# Editing a minibinder against the EphA8 SAM domain

A lysine projects from a helix in the SAM domain of mouse ephrin type-A receptor 8 (EphA8), offering a binder both a charged tip and a long hydrocarbon stem. An 80-residue minibinder is modelled against this site.

Target sequence: NGDLTVGDWLDSIRMGRYRDHFAAGGYSSLGMVLRMNAQDVRALGITLMGHQKKILGSIQTMRAQ

Starting binder: PSELEEKIKEIVDELYDILNKIQEYAEKLGESLTEMSKDFDKALKLKKTSDDKEELYKYLKKLFKKFEKKYEKLKKKAEQ

This is the structural model for those sequences.
Amino acid sequence: NGDLTVGDWLDSIRMGRYRDHFAAGGYSSLGMVLRMNAQDVRALGITLMGHQKKILGSIQTMRAQ
Amino acid sequence: PSELEEKIKEIVDELYDILNKIQEYAEKLGESLTEMSKDFDKALKLKKTSDDKEELYKYLKKLFKKFEKKYEKLKKKAEQ
């Protein structure tokens, strides 16, 4: 039961629809995701503000742990 | 989780959803979302730091009502 995958993380916050967006951006591990800022999230083509905030908020929470 | 914690989770989910709905109309009308984005960020910060879940829930309900009013106003304007 190794590390949580990017896909598993996205499913946990009900943002699984963005799996391909993260993959296309080259974000293949949570370590890479943890380094993302708001500009990086927008660059994936995630245009809905509520979705951007939910994703970024989850990243910030994971960083604090 | 307690019933109050579940209510908080639900209202937060509704806030994410209504922000997206407002965004759609605001974009059609060319209206800024800056103030609402700031209000939402403040609410998320309070959610992380609040020890008083009753006060948090009241705050979130008040914010949702504010967003609901904004949504209805923009929807009406866009449909004119």

That lysine is target K53. At the start, binder Y16, L19 and F40 lie against it, while binder S37 and D41 supply a hydrogen bond and a salt bridge. All structures here are computed, so every binding outcome is a prediction rather than a measurement.

Each design edits the current lead, the best binder so far, and is compared with it. Residues belong to the binder unless identified as the target's.

## Design 1

Q: Is binding impaired by D13Y?

A: Yes, it is predicted to be impaired. D13, in helix 1, forms a salt bridge with target R14. Tyrosine instead rests against target R14 and K54, which apparently does not repay the lost charge pairing.

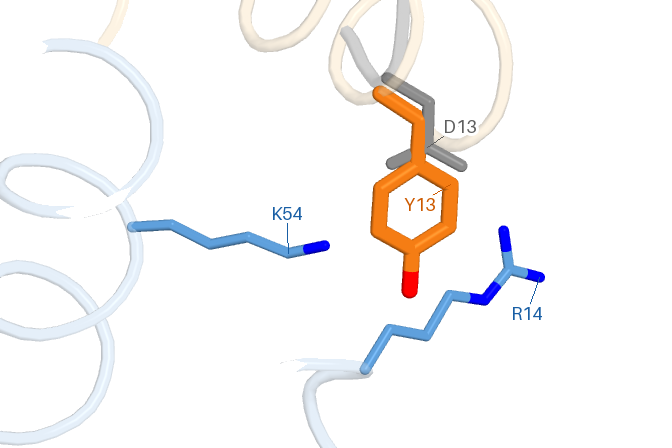
D13Y beside target R14 and K54, with the old side chain gray, the new one orange and target residues blue. Only one of the repeated predictions is pictured each time, with dashes for its possible hydrogen bonds; the text counts only contacts that most of the models share.

## Design 2

Q: Does Q23E help, hurt or make no difference?

A: It hurts predicted binding badly. Q23, in helix 1, hydrogen-bonds to the backbone of target T47 and M49. With glutamate, no reliable binding arrangement emerges, perhaps because it adds charge and loses the amide's hydrogen-bond donor.

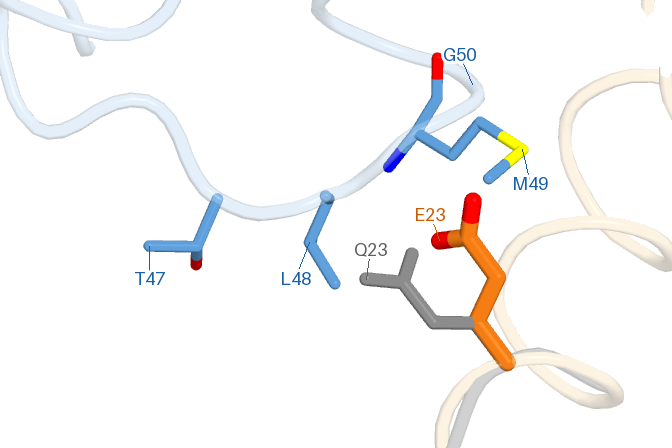
Q23E laid onto the earlier pose, near target T47, L48, M49 and G50.

## Design 3

Q: Can K48I be regarded as beneficial for engaging the target?

A: Yes, the predicted benefit is large, and this becomes the current lead. K48, in helix 2, has no steady contact, whereas isoleucine meets target Q60. L19 and L44 also gain packing against target G50 and G57, respectively. A nonpolar side chain plausibly extends the interface while removing positive charge near a lysine-bearing helix.

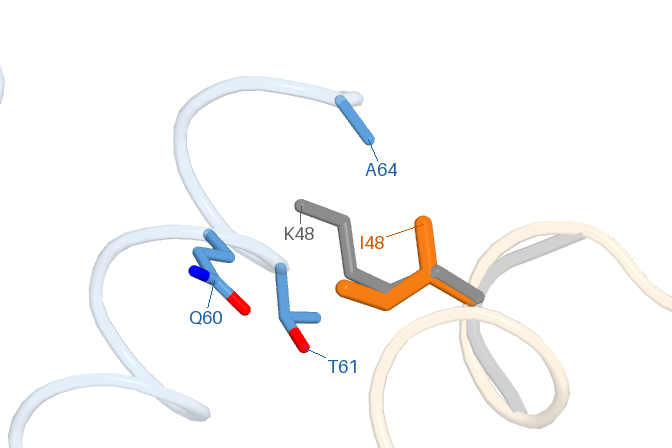
K48I near target Q60, T61 and A64, with the old binder laid onto the new pose.

## Design 4

Q: At best estimate, does S37A strengthen, weaken or preserve binding?

A: It weakens binding, by this prediction. S37, in helix 2, hydrogen-bonds to target K53, which alanine only grazes. The missing hydroxyl is the likely cost.

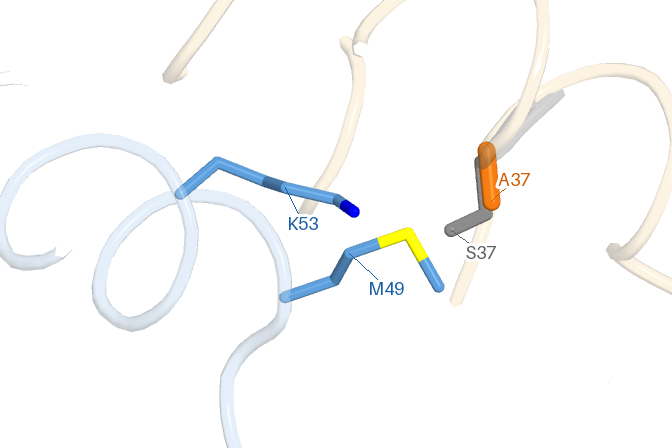
S37A beside target M49 and K53.

## Design 5

Q: What is expected of D13E+Q23Y+L33M relative to the current lead?

A: Binding is expected to be much impaired. E13 moves the salt bridge from target R14 to K54, and loop residue 33 still touches target M49. Y23 lies against target T47 and M49 without glutamine's backbone hydrogen bonds. That loss may outweigh new packing by N20 and E24, though no edit is isolated.

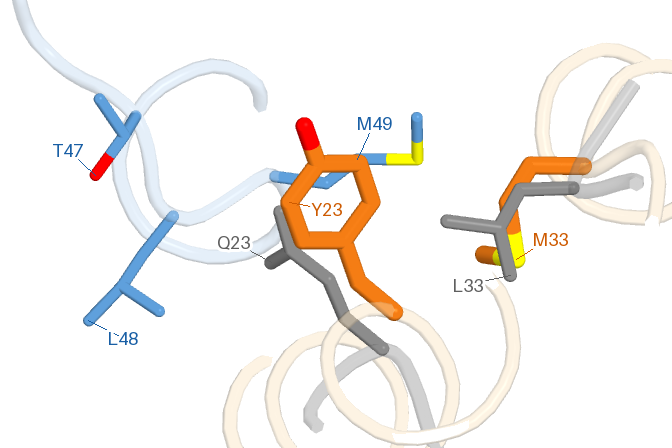
Q23Y+L33M beside target T47, L48 and M49.

## Design 6

Q: Does Q23M improve recognition of the target?

A: No, predicted recognition worsens sharply, and the binder's placement becomes uncertain. Methionine has roughly glutamine's reach but no amide, suggesting that the hydrogen bonds to the target backbone matter more than filling space.

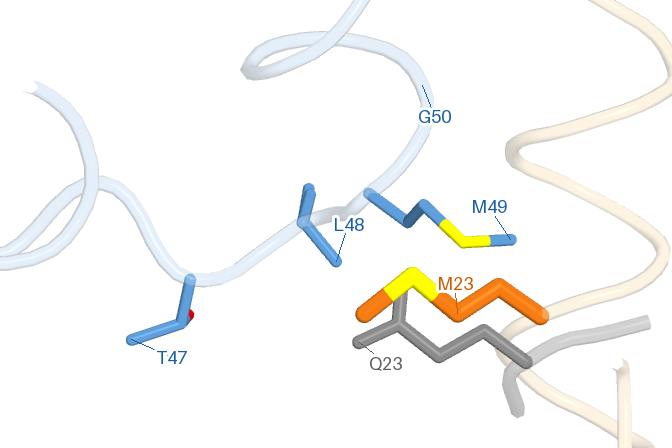
Q23M beside target T47, L48, M49 and G50.

## Design 7

Q: Is binding impaired by L19R?

A: Yes, severely, according to the prediction. L19, in helix 1, nestles against target M49, G50 and K53. The arginine variant finds no convincing fit, possibly because it crowds this patch and brings positive charge near the target lysine.

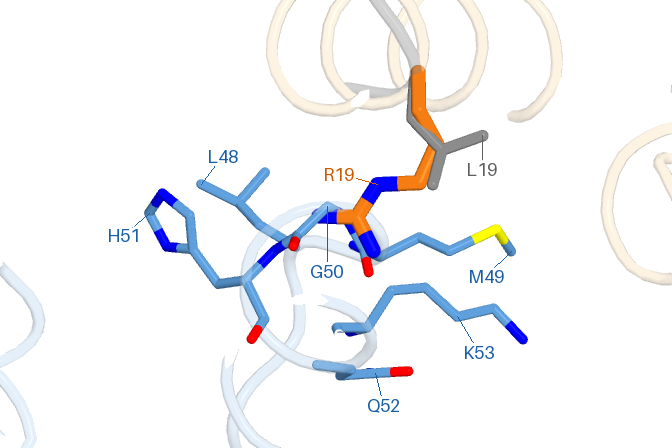
L19R laid onto the earlier pose, with target residues L48 through K53.

## Design 8

Q: Is E14K helpful, harmful or neutral?

A: It is predicted to be about neutral and is not kept. Neither side chain at this helix 1 position makes lasting contact with the target, which probably explains why reversing the charge is tolerated.

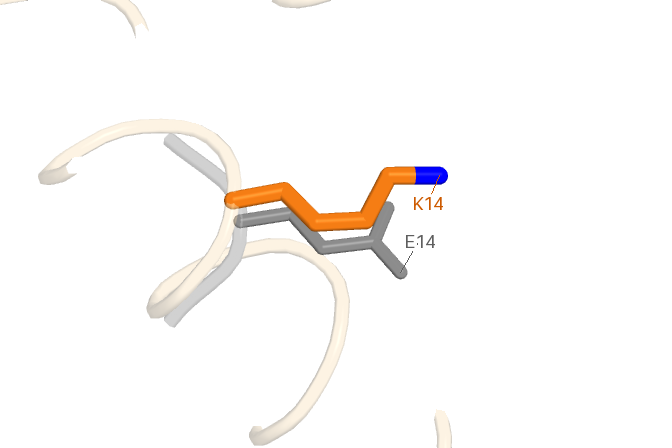
E14K, with no target residue close enough to be drawn.

## Design 9

Q: Can D41Y be considered beneficial for engagement?

A: No, it is predicted to be highly detrimental. D41, in helix 2, pairs with the charge of target K53, and tyrosine leaves the complex poorly defined. Both the lost salt bridge and the added bulk could contribute.

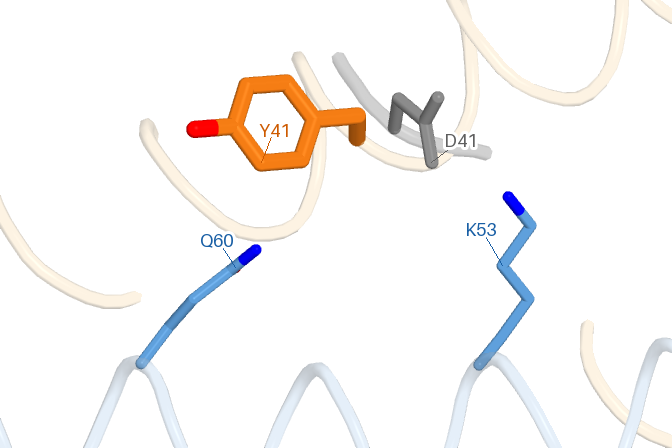
D41Y beside target K53 and Q60.

## Design 10

Q: Would you estimate that D13E+L44I+D51E strengthens, weakens or preserves binding?

A: It strengthens computed binding, and all three edits enter the current lead. E13 pairs with target K54 instead of R14. In helix 2, L44's packing against target G57 gives way to I44's light contact with target G57 and Q60. Loop residue 51 has no steady contact either way. These contacts do not clearly explain the gain, and no single edit can be credited.

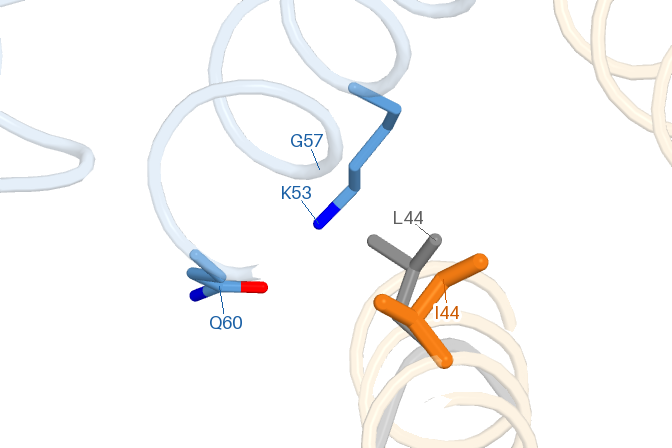
L44I beside target K53, G57 and Q60.

## Design 11

Q: How is F40M expected to compare with the current lead?

A: Binding is expected to improve, and the edit is carried forward. Both side chains, in helix 2, lie against target K53. S37 gains packing with target M49, and I44 with target K53 and G57. Meanwhile, L19 loses target K53, and target M49 loses Q23's packing and a backbone hydrogen bond with N20. Flexible methionine may let helix 2 settle more snugly.

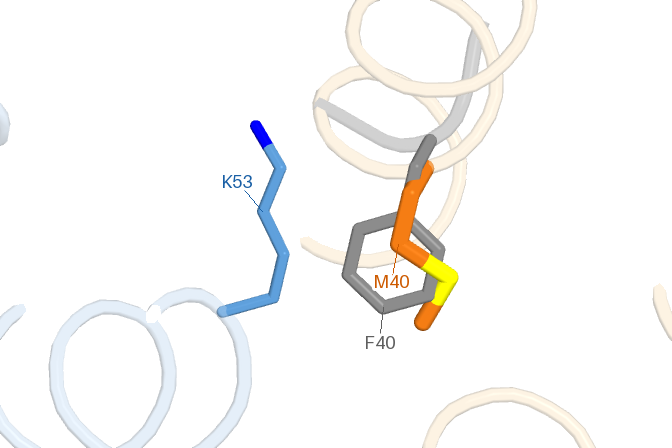
F40M beside target K53.

## Design 12

Q: Does Q23W+L33K+I44T confer better recognition?

A: No, modelled recognition is far worse, with no dependable placement. The edits remove Q23's backbone-binding amide, put a charge where L33 meets target M49, and make position 44 more polar beside target K53 and G57. Any of these could be responsible.

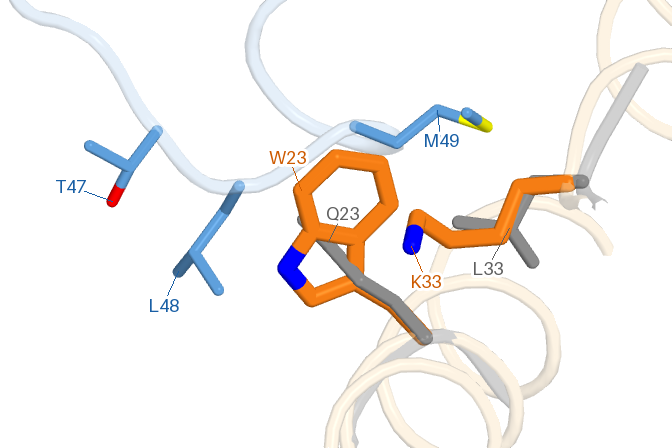
Q23W+L33K laid onto the earlier pose, near target T47, L48 and M49.

## Design 13

Q: Is binding impaired by E13I+L33F+S37L?

A: Yes, the predicted impairment is large. I13 loses the salt bridge to target K54, and L37 touches target M49 and K53 without serine's hydrogen bond. F33 keeps contact with target M49, but L19 loses it. Extra packing by Q23 and D41 seemingly cannot offset these combined losses.

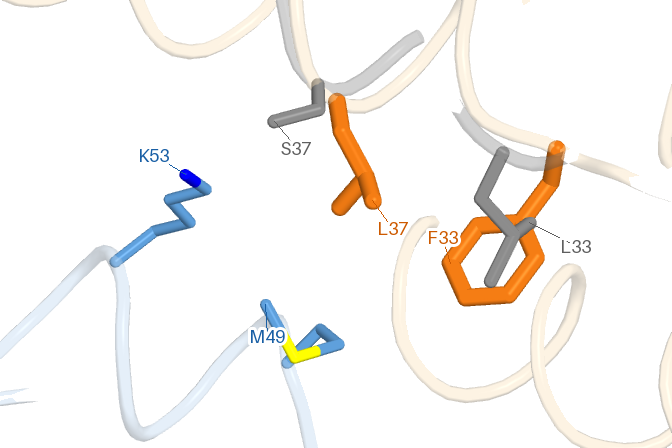
S37L+L33F beside target M49 and K53.

## Design 14

Q: Does N20W+L33M+S37W help, hurt or leave binding unchanged?

A: It hurts greatly in the prediction, leaving the binding geometry unresolved. N20, in helix 1, touches target L48 and hydrogen-bonds to the backbone of target G50, while S37 bonds to target K53. Tryptophans may be too bulky at these positions, though their effects cannot be separated from L33M.

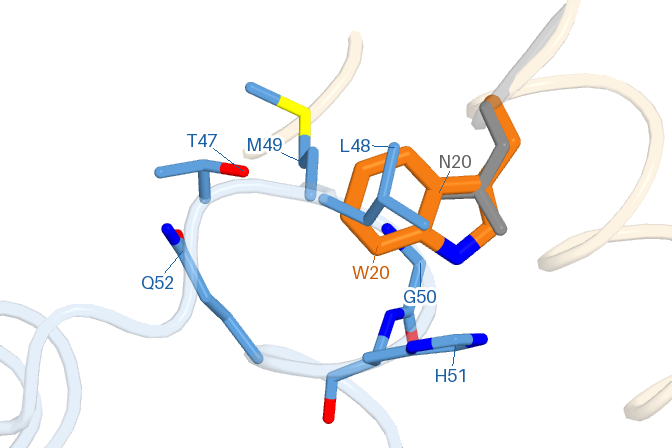
N20W laid onto the earlier pose, with target residues T47 through Q52.

## Design 15

Q: Can N20F+Q23L+I44Y be regarded as beneficial?

A: No, it is computed to be strongly detrimental, and no credible complex emerges. Both amides that bond to the target backbone disappear, and a large ring replaces I44 beside target G57. Lost hydrogen bonds and crowding are both plausible causes.

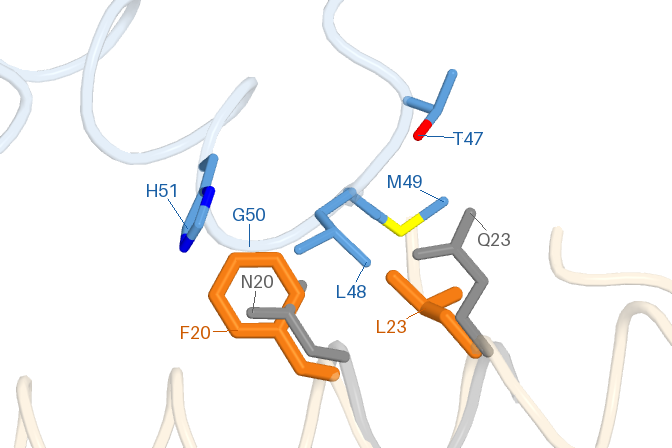
N20F+Q23L laid onto the earlier pose, with target residues T47 through H51.

## Design 16

Q: Is E13M+D41P+I48M estimated to strengthen, weaken or preserve binding?

A: It weakens predicted binding greatly, and the binder cannot be placed with confidence. The acids pairing with target K54 and K53 are gone, as is the isoleucine against target Q60 and T61. Proline may also distort helix 2.

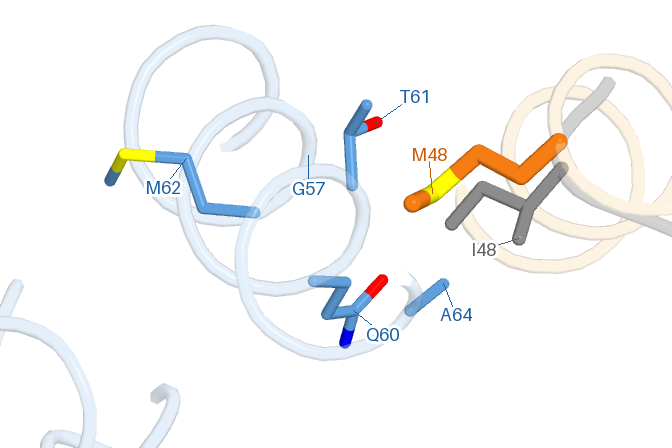
I48M laid onto the earlier pose, near target G57, Q60, T61, M62 and A64.

## Design 17

Q: What outcome is expected for Y16F relative to the current lead?

A: Predicted binding is comparable, so Y16 stays. Either ring, in helix 1, covers target G50, K53 and K54, suggesting that the hydroxyl adds little.

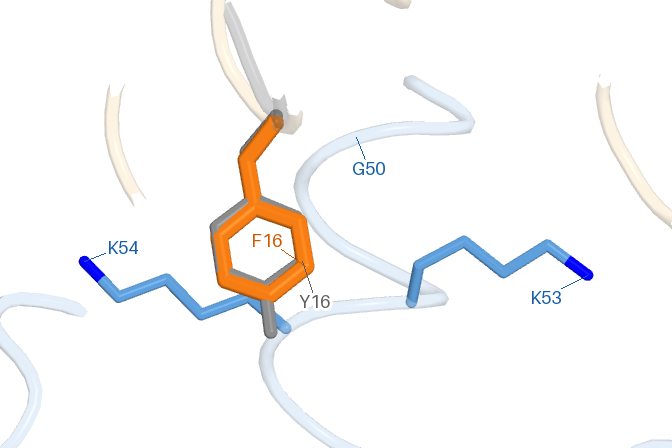
Y16F beside target G50, K53 and K54.

## Design 18

Q: Does Q23A+I44E+I48V improve recognition?

A: No, predicted recognition falls steeply, with no well-defined fit. Alanine cannot make Q23's hydrogen bonds, glutamate puts charge where I44 meets target K53 and G57, and valine has less reach toward target Q60 and T61. Their individual costs are unknown.

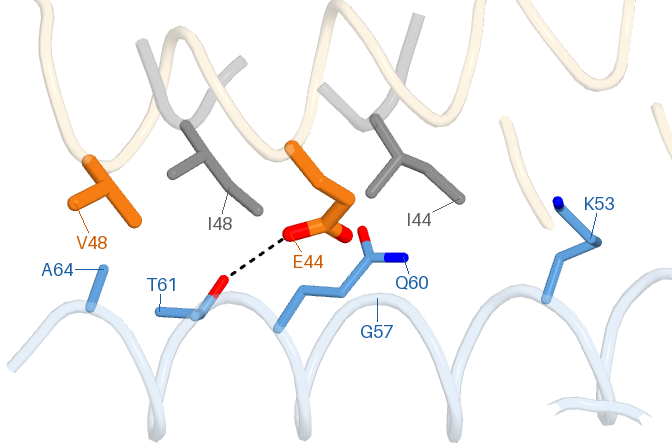
I48V+I44E beside target K53, G57, Q60, T61 and A64.

## The best design and what the target wants

Design 11 is the best overall. It carries D13E+F40M+L44I+K48I+D51E, has a confidently modelled interface, and is predicted to bind far better than the starting binder.

Final binder: PSELEEKIKEIVEELYDILNKIQEYAEKLGESLTEMSKDMDKAIKLKITSEDKEELYKYLKKLFKKFEKKYEKLKKKAEQ

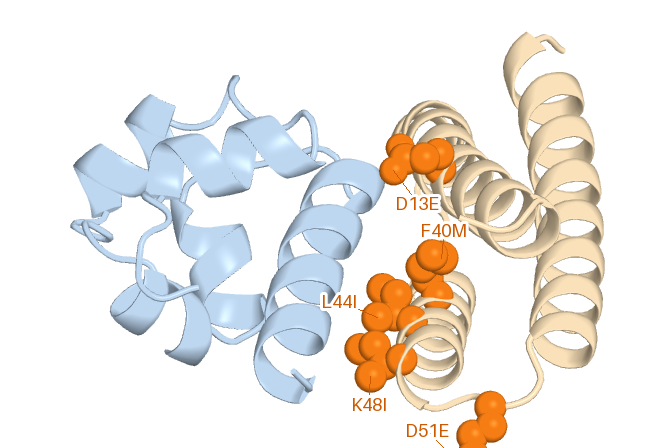
The final complex, with the target pale blue, the binder pale orange and side chains that differ from the start as orange spheres.

The predictions favor amides facing the target backbone from T47 to G50. Q23 is the clearest case, since every design replacing it fares far worse. N20 appears to play a similar role, but is only changed alongside other residues. Around target K53, they favor an acid at 41, a small hydrogen-bonding serine at 37, and methionine over phenylalanine at 40. Position 13 suits an acid that can reach target R14 or K54.

Nonpolar packing completes the favored interface: tyrosine or phenylalanine at 16, leucines at 19 and 33 against target M49, and isoleucines at 44 and 48 along the target helix, with the strongest evidence for I48. The predictions argue against positive charge at 19 or 48, and against trading hydrogen bonds or salt bridges for bulk.